Client: The target is a TlpA family protein disulfide reductase from Sedimenticola, possibly just one domain of it.

Target sequence: MQILKLLLLGLLLSLFSPAQGADLILPDLTGKDRALSEFRGKWVLINFWATWCPPCIEEMPELERFHAAHKDKDAMVVGVNMEDIELAELKEFVESMFISYPVLLAPSDGTTVLGRISALPTSLLISPQGELIERRIGSVTEEMIEQMIERHSNDLKQVKNSNN

Starting minibinder, 69 residues: MSEKEEEYFKKYKKIFKKGLLARLMKNLSEEEKEEFVREFVELILEKNIDNPQEAVVEAYKEFVKKYGQ

Predicted structure:
């Protein structure tokens, strides 16, 4: 009886949990809606950028190297373009820049379910469970992304072990 | 022009017909575009840049440096 009451109480608490994590739903370059939840189980670096943003362009090789090294394992990059641009034009730009990670298109006003993006580039680190872990305004390097993940991976392991 | 320089010149002349570099170079003459691509190819061969994305980003930096945009 005590164990069953605790299990039912735990289930009820999970039903009343506040809205968790951002489920960012945006069209890809084909016009198909893609959801951030598709990438659960991996760290996701969401990179907000625009074609007119010089530091965004200059950091692309860092993002590409990180994505290539991790995409088949534990992490990936998702680009979110933040400009008033036609999908065909954005697709041509992405192809001409050899971007291999997924690119989604968001409204140029900076409004997202993950909060307002007021500067470019901005990167958000999303945990494998879909939680926003860290916000970085300004350019990133491959090494910086790996260090962010490593710090928070250790923290997640500690929380997970104590809750077992 | 070496065989590798000629190969890269043809490659990047084609790549720069689209996207960012095409937009940046739209007001250059054909002679100016070819001179830029030749100078750029010399630079990436000197720096040993083989990755196309790294090369396009380097071209962007060199264009801004040369033409002040």
């Amino acid at each position: 009886m005590q164990i069953l009451k605790l299990l039912l109480l735990g289930l009820l608490l999970s039903l009343f949990s506040p809205a968790q994590g951002a489920d960012l739903i945006l069209p890809d370059l084909t016009g198909k809606d893609r959801a951030l939840s598709e990438f659960r189980g991996k760290w996701v670096l969401i990179n907000f950028w625009a074609t007119w943003c010089p530091p965004c362009i200059e950091e692309m090789p860092e993002l590409e190297r990180f994505h290539a090294a991790h995409k088949d394992k534990d992490a990936m990059v998702v680009g979110v373009n933040m400009e008033d641009i036609e999908l065909a034009e954005l697709k041509e730009f992405v192809e001409s820049m050899f971007i291999s990670y997924p690119v989604l298109l968001a409204p140029s006003d900076g409004t997202t379910v993950l909060g307002r993006i007021s500067a470019l580039p901005t990167s958000l680190l999303i945990s494998p469970q879909g939680e926003l872990i860290e916000r970085r305004i300004g350019s990133v390097t491959e090494e910086m992304i790996e260090q962010m993940i490593e710090r928070h991976s250790n923290d997640l392991k500690q929380v997970k072990n104590s809750n077992n | 022009m070496s065989e590798k320089e000629e190969e890269y010149f043809k490659k990047y002349k084609k790549i720069f017909k689209k996207g960012l570099l095409a937009r940046l170079m739209k007001n250059l003459s054909e002679e100016e575009k070819e001179e830029f691509v030749r100078e750029f190819v010399e630079l990436i061969l000197e720096k040993n840049i083989d990755n196309p994305q790294e090369a396009v980003v380097e071209a962007y930096k060199e264009f801004v440096k040369k033409y002040g945009q």

What is the site like?

Consultant: It is mostly helical. The target's Pro54, Ile57, Met60, Pro61, Phe93 and Met97 form a nonpolar surface with Phe98 in an adjoining loop, and Glu58, Glu64, Arg65, Glu89 and Glu92 add charge. Every structure and outcome here is computed rather than measured. Each variant is compared with the template, the best design so far, and swaps always refer to the binder.

Client: The first variant has L20G, Q53S and A55V. Leu20 rests on target Ile57, Phe93 and Met97; Gln53 meets target Met60 and Glu64 and hydrogen-bonds to the Met97 backbone; Ala55 has no regular partner. Do these swaps impair binding?

Consultant: Yes, predicted binding is severely impaired, and no reliable bound structure emerges. Glycine removes a whole nonpolar side chain and serine has less reach, so both are suspects.

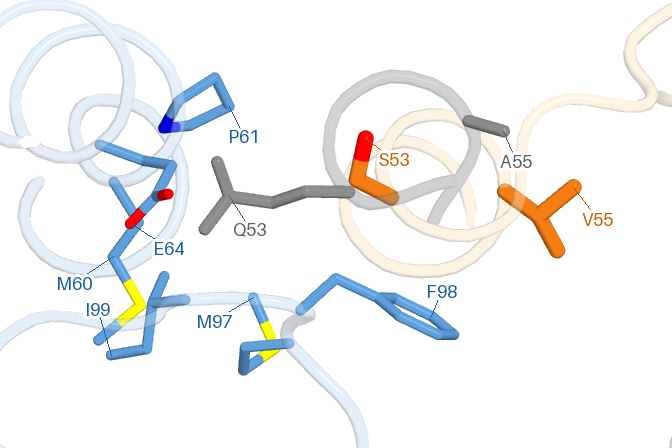
Q53S and A55V near target Met60, Glu64 and Met97, with old side chains gray, new ones orange and target residues blue. In every panel, a dashed line is a polar contact in that particular model; the text follows the consensus of the predictions, so the two can differ.

Client: Next are P52E, E54N and V57S, in the binder's fourth helix. Pro52 touches target Phe98, Glu54 and Val57 touch target Pro61, and Glu54 forms a salt bridge with target Arg65. In what direction, if any, would binding move?

Consultant: Sharply downward, by prediction, with the binder's placement uncertain. Two nonpolar contacts turn polar and a charge pair goes, which probably suits this surface poorly.

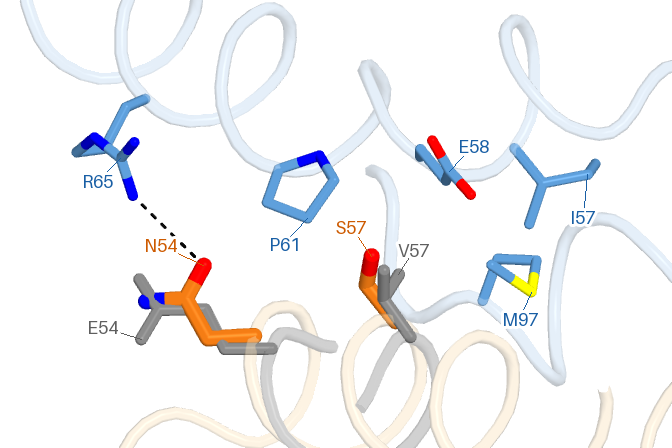
V57S and E54N beside target Ile57, Pro61 and Arg65.

Client: Take K18D, R23A and V57I. Lys18 lies against target Glu92, Arg23 pairs with target Glu89, and Val57 meets target Pro61. Could these give a tighter hold?

Consultant: No, a far looser hold is expected, with no trustworthy pose. Losing two positive charges and adding a negative one near target glutamates may be responsible.

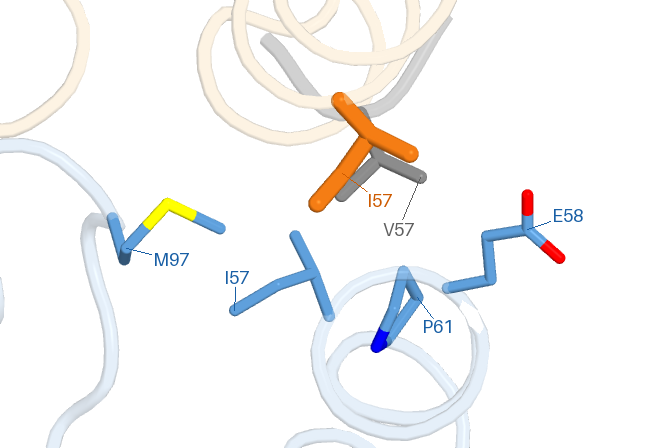
V57I beside target Ile57, Glu58 and Pro61.

Client: Could R23F, Q53M and V57M weaken the interaction? They replace the partner of target Glu89, the hydrogen bond to target Met97 and a contact with target Pro61.

Consultant: Yes, they likely weaken it greatly. Both methionines find packing around target Pro61, and binder Leu20 gains a backbone hydrogen bond to target Ser96. But Phe23 has no stable contact, the Met97 hydrogen bond disappears, and binder Ile15 and Glu54 lose their partners. The new packing apparently cannot compensate.

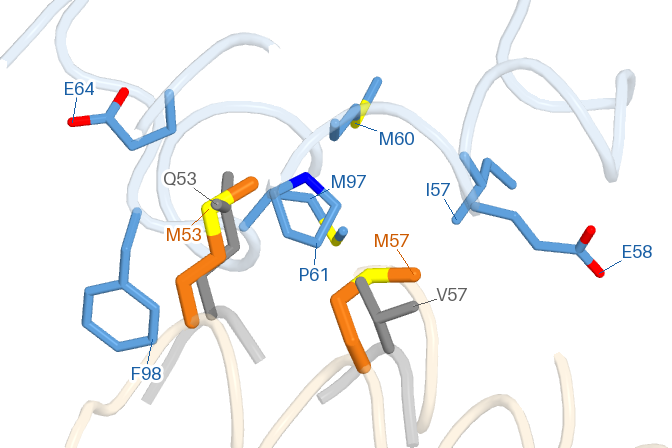
Q53M and V57M among target Ile57, Met60, Pro61 and Glu64.

Client: Q53N, E54Y and V57I alter the residues on target Met60, Glu64 and Met97, on Pro61 and Arg65, and on Pro61, respectively. Is this variant a poorer binder than the template?

Consultant: Yes, much poorer in the prediction. Asn53 hydrogen-bonds to the backbone of target Phe98 instead of Met97, and Tyr54 trades the salt bridge for a hydrogen bond to target Glu62. Binder Ile57 reaches target Ile57 and Glu58, while binder Tyr60 leaves target Ile57. The bulkier residues may shift the helix.

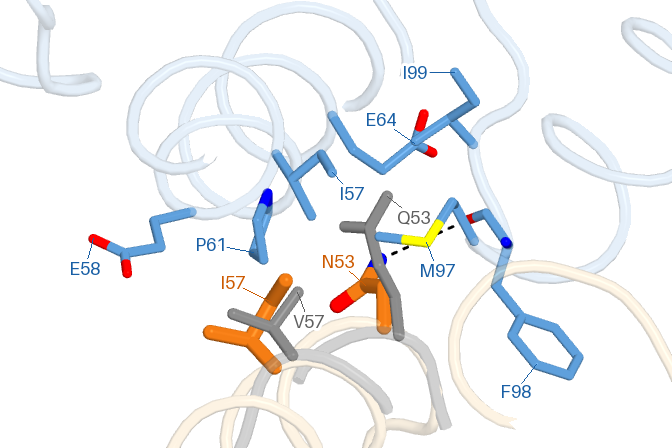
Q53N and V57I near target Ile57, Pro61 and Phe98.

Client: Now L20F, P52Q and E54L. Leu20 spans target Ile57, Phe93 and Met97, Pro52 meets target Phe98, and Glu54 meets target Pro61 and Arg65. Does this variant enhance binding?

Consultant: No, it greatly reduces modelled binding. Phe20 keeps only target Phe93 of those three, adding a backbone hydrogen bond to Ser96. Gln52 and Leu54 still pack, but the Arg65 salt bridge goes. Binder Arg23 gains one with target Glu92, while Ile15, Lys18 and Gln53 lose contacts. The rigid ring may fit less well than leucine.

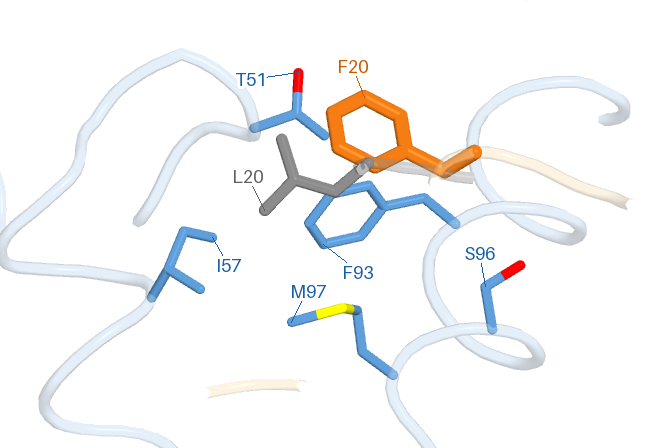
L20F beside target Ile57, Phe93, Ser96 and Met97.

Client: Do Q53V, V57K and Y60I impair binding? Gln53 hydrogen-bonds to target Met97, Val57 touches target Pro61, and Tyr60 covers target Pro54 and Ile57.

Consultant: Yes, heavily, in the prediction, and the bound arrangement is unresolved. Valine's side chain cannot hydrogen-bond, lysine brings charge to a nonpolar contact, and isoleucine covers less than tyrosine; any could matter.

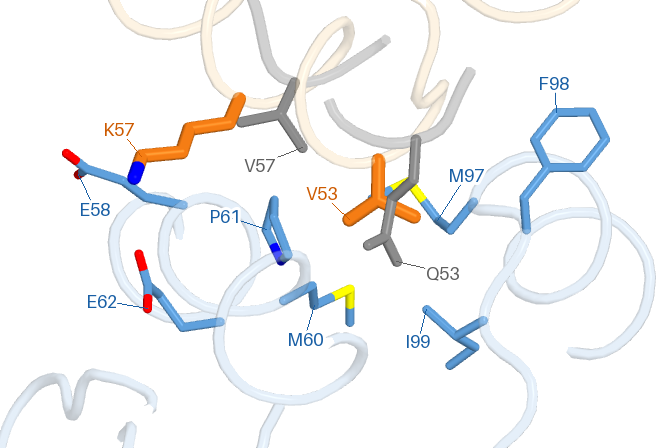
Q53V and V57K near target Met60, Pro61 and Met97.

Client: Consider I15T, Q53N and G68L. Ile15 touches target Phe98, Gln53 meets target Met60, Glu64 and the Met97 backbone, and Gly68 has no regular partner. Which way, if any, would binding move?

Consultant: Upward, by prediction, so all three swaps enter the template. Thr15 stays on target Phe98. Asn53 keeps the Met97 hydrogen bond and packs against target Glu64 and Phe98, while binder Val57 gains target Ile57 and Glu58. The shorter amide may seat the helix closer, and Leu68, still without a partner, may steady it. Yet Q53N also appears in an earlier losing variant, so it cannot take the credit alone.

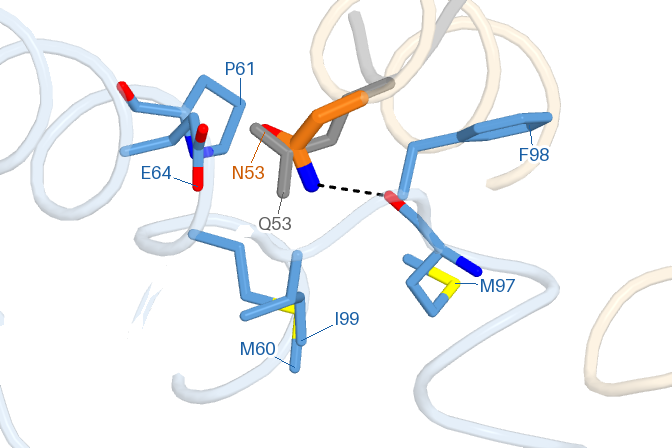
Q53N among target Glu64, Met97 and Phe98.

Client: On that template, could L20V, N53Q and K61Y give a tighter hold? Leu20 sits on target Ile57, Phe93 and Met97, Asn53 bonds to target Met97, and Lys61 touches target Glu58.

Consultant: No, the predicted hold is far looser, without a dependable pose. Glutamine is accommodated in the starting design, so I suspect valine's short reach or the lost charge beside target Glu58.

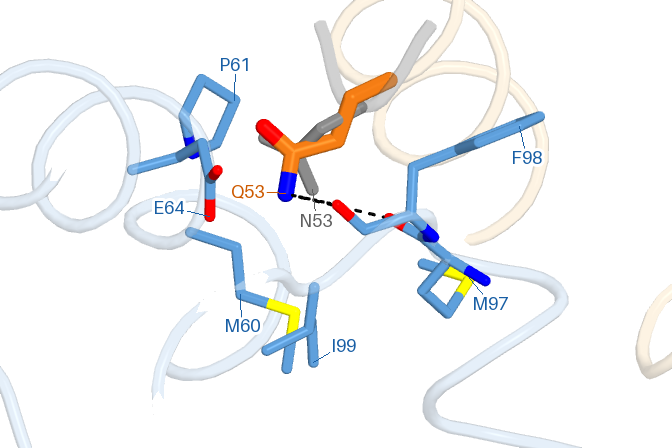
N53Q near target Glu64, Met97 and Phe98.

Client: Could P52T, N53M and K61R weaken the interaction? Pro52 and Asn53 touch target Phe98, Asn53 also bonds to target Met97, and Lys61 meets target Glu58.

Consultant: Yes, they likely weaken it. Thr52 retains target Phe98, and Met53 spreads across target Met60, Pro61, Glu64, Phe98 and Ile99, without the hydrogen bond. Arg61 only grazes target Glu58, and binder Val57 loses target Ile57 and Glu58. Methionine's bulk may prop the helix away.

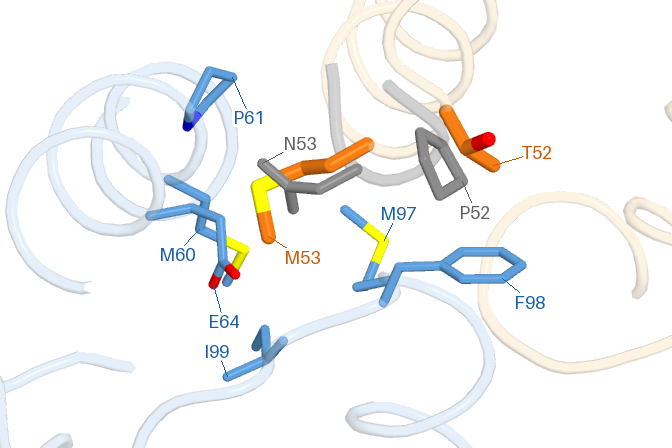
N53M and P52T near target Met60, Pro61 and Phe98.

Client: L20I, V56I and Y60V are all nonpolar replacements. Leu20 and Val56 share target Met97, Val56 also meets target Phe98, and Tyr60 covers target Pro54, Ile57 and Glu58. Is this a poorer binder?

Consultant: Yes, it is predicted to be much poorer, with no convincing placement. Shape probably matters: isoleucine branches closer to the backbone than leucine, and valine cannot replace a ring's coverage.

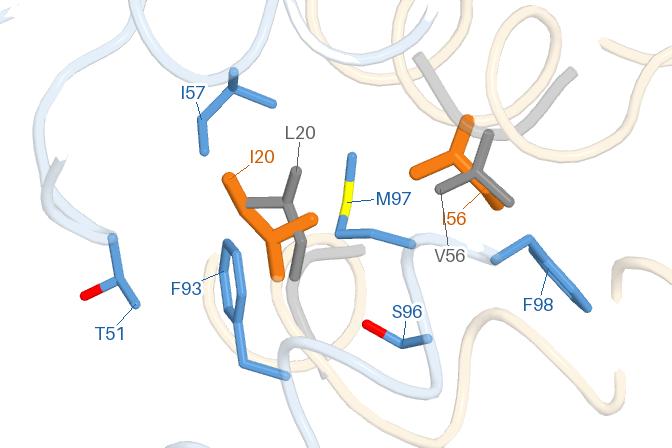
L20I and V56I near target Phe93, Met97 and Phe98.

Client: Does the R23G, P52V and N53L variant enhance binding? In this template Arg23 only brushes target Thr51 and Phe93, Pro52 meets target Phe98, and Asn53 bonds to target Met97.

Consultant: No, expected binding falls steeply. Gly23 has no lasting contact, and Val52 keeps target Phe98. Leu53 packs against target Met60, Pro61, Glu64 and Met97 without the hydrogen bond, and binder Val57 loses target Ile57. That missing bond may contribute, as may glycine loosening the binder's second helix.

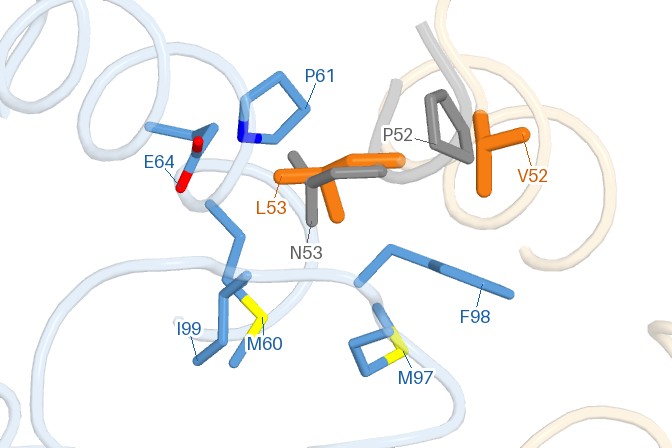
N53L and P52V near target Met60, Met97 and Phe98.

Client: Do G19S, L20R and E54L impair binding? Gly19 skims target Glu92 and Ser96, Leu20 lies on target Ile57, Phe93 and Met97, and Glu54 touches target Pro61.

Consultant: Yes, predicted binding suffers badly, and no clear pose remains. Arginine's charge on that nonpolar patch is a likely cause, though the loop may also need glycine's flexibility.

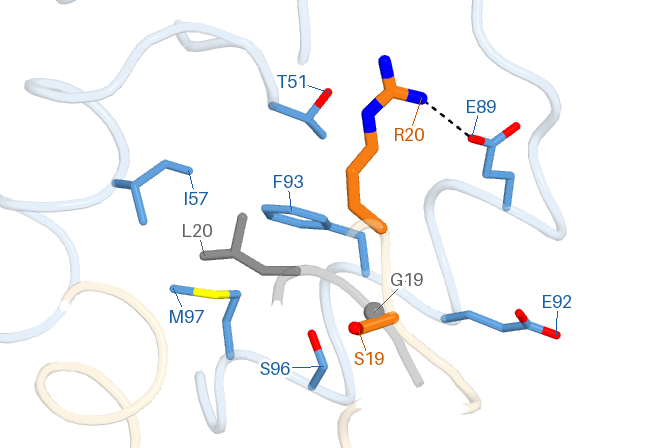
L20R and G19S near target Glu92, Phe93 and Met97.

Client: Next come L21M, D50E and E58L, where none of the old binder residues consistently touches the target. In what direction, if any, would binding move?

Consultant: Upward, according to the prediction, and all three join the template. The new residues make no regular target contact either, so contacts do not explain the gain. An effect on the binder's own fold is possible.

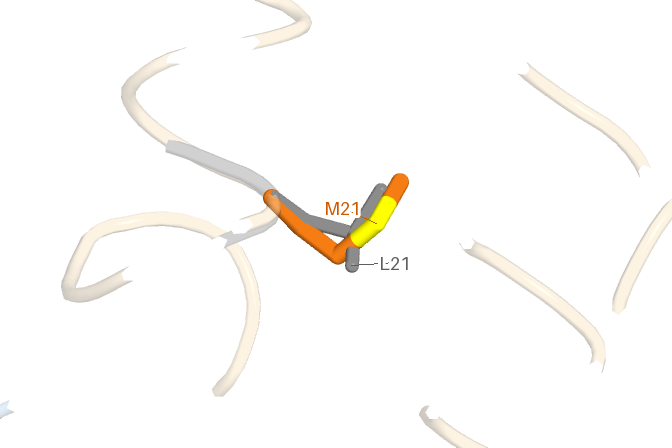
L21M, with no target residue close enough to be drawn.

Client: Could K11N, E54F and V57T tighten the new template's hold? Lys11 touches target Phe98, Glu54 meets target Pro61, and Val57 spans target Ile57, Glu58 and Pro61.

Consultant: No, a much looser hold is predicted, and the pose is unreliable. Threonine puts a hydroxyl into a largely nonpolar contact, asparagine may fall short of target Phe98, and phenylalanine may crowd target Pro61.

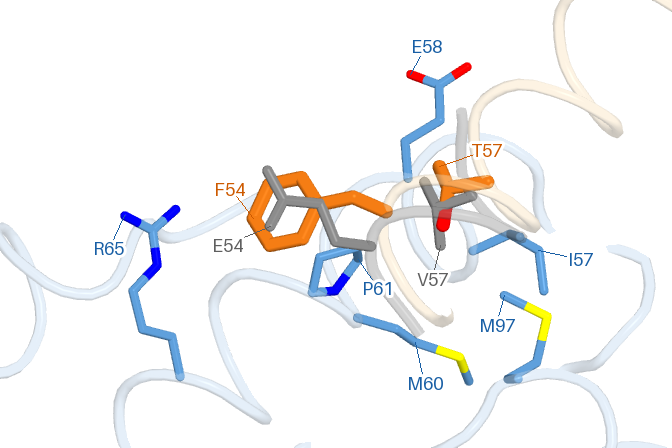
V57T and E54F beside target Ile57, Glu58 and Pro61.

Client: Could N53Y, E54D and Y60I weaken the interaction? Asn53 bonds to target Met97, Glu54 touches target Pro61, and Tyr60 covers target Pro54, Ile57 and Glu58.

Consultant: Yes, they likely weaken it drastically, leaving no credible complex. Tyrosine may be too large for asparagine's place, while the other two swaps shorten residues that pack against the target.

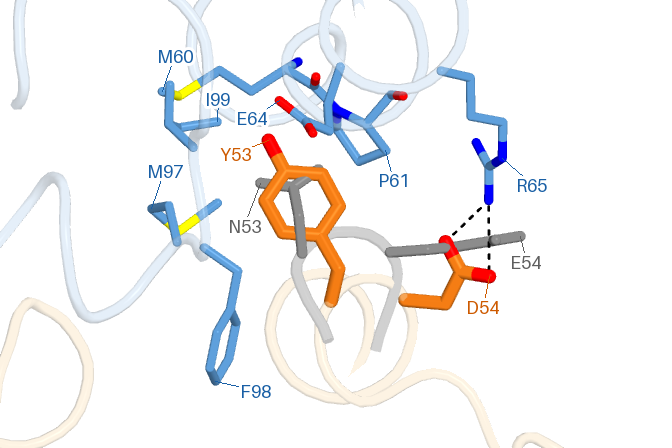
N53Y and E54D near target Pro61, Arg65 and Met97.

Client: Take K18N, L20F and Y60W. Lys18 meets target Glu92, Leu20 spans target Ile57, Phe93 and Met97, and Tyr60 covers target Pro54, Ile57 and Glu58. Is this a poorer binder than the template?

Consultant: Yes, a poorer one as modelled. Trp60 keeps tyrosine's partners, but Asn18 only grazes target Glu92 and Ser96, and binder Val57 loses target Glu58. Phe20 again bonds to target Ser96 through its backbone and misses target Ile57. Binder Gly19 gains a backbone hydrogen bond to target Glu92, and Glu54 regains target Arg65, but these apparently do not offset the lost packing.

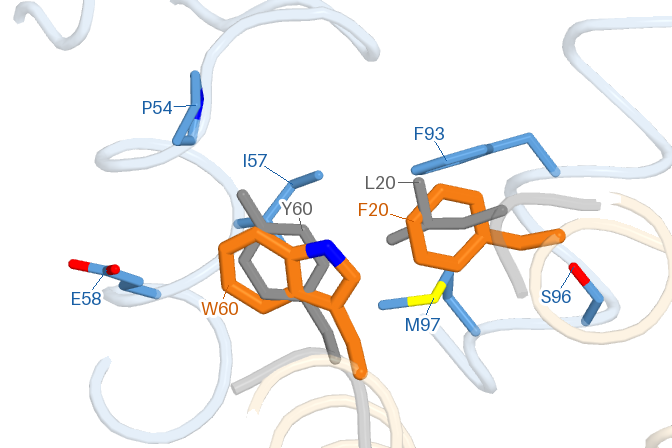
L20F and Y60W among target Pro54, Ile57, Phe93 and Met97.

Client: Which design is best overall?

Consultant: The template carrying I15T, L21M, D50E, Q53N, E58L and G68L. It is predicted to bind better than the start, with a confidently modelled interface.

Final sequence: MSEKEEEYFKKYKKTFKKGLMARLMKNLSEEEKEEFVREFVELILEKNIENPNEAVVLAYKEFVKKYLQ

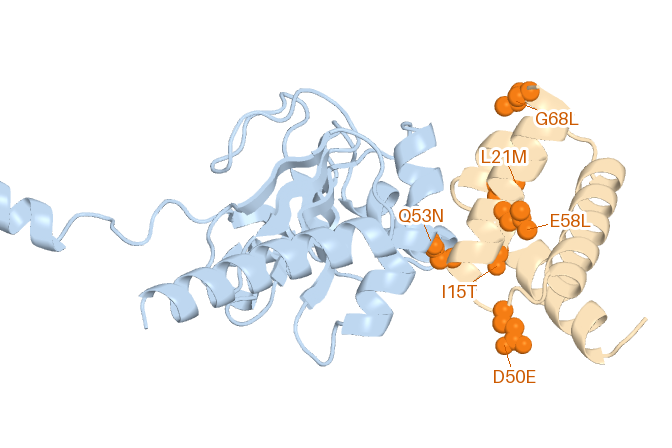
The final complex, with the target pale blue, the binder pale orange and side chains that differ from the start as orange spheres.

Client: So what does this target want from a binder?

Consultant: The predictions favor closely fitted nonpolar contacts: binder Leu20 on target Ile57, Phe93 and Met97, Val56 on target Met97 and Phe98, Val57 on target Ile57 and Pro61, and an aromatic residue like Tyr60 over target Pro54 and Ile57. Binder Lys11, Thr15 and Pro52 surround target Phe98, and position 53 suits a small amide that hydrogen-bonds to the target's Met97 backbone. Binder Lys18, Arg23 and Lys61 supply positive charge near target Glu92, Glu89 and Glu58, while Glu54 rests on target Pro61.

They disfavor shrinking, charging or reshaping binder Leu20, polar residues at 57, nonpolar or bulky ones at 53, and losing the ring at 60. Because the swaps always come in threes, these preferences are inferences about each position, and extra contacts alone do not assure better predicted binding.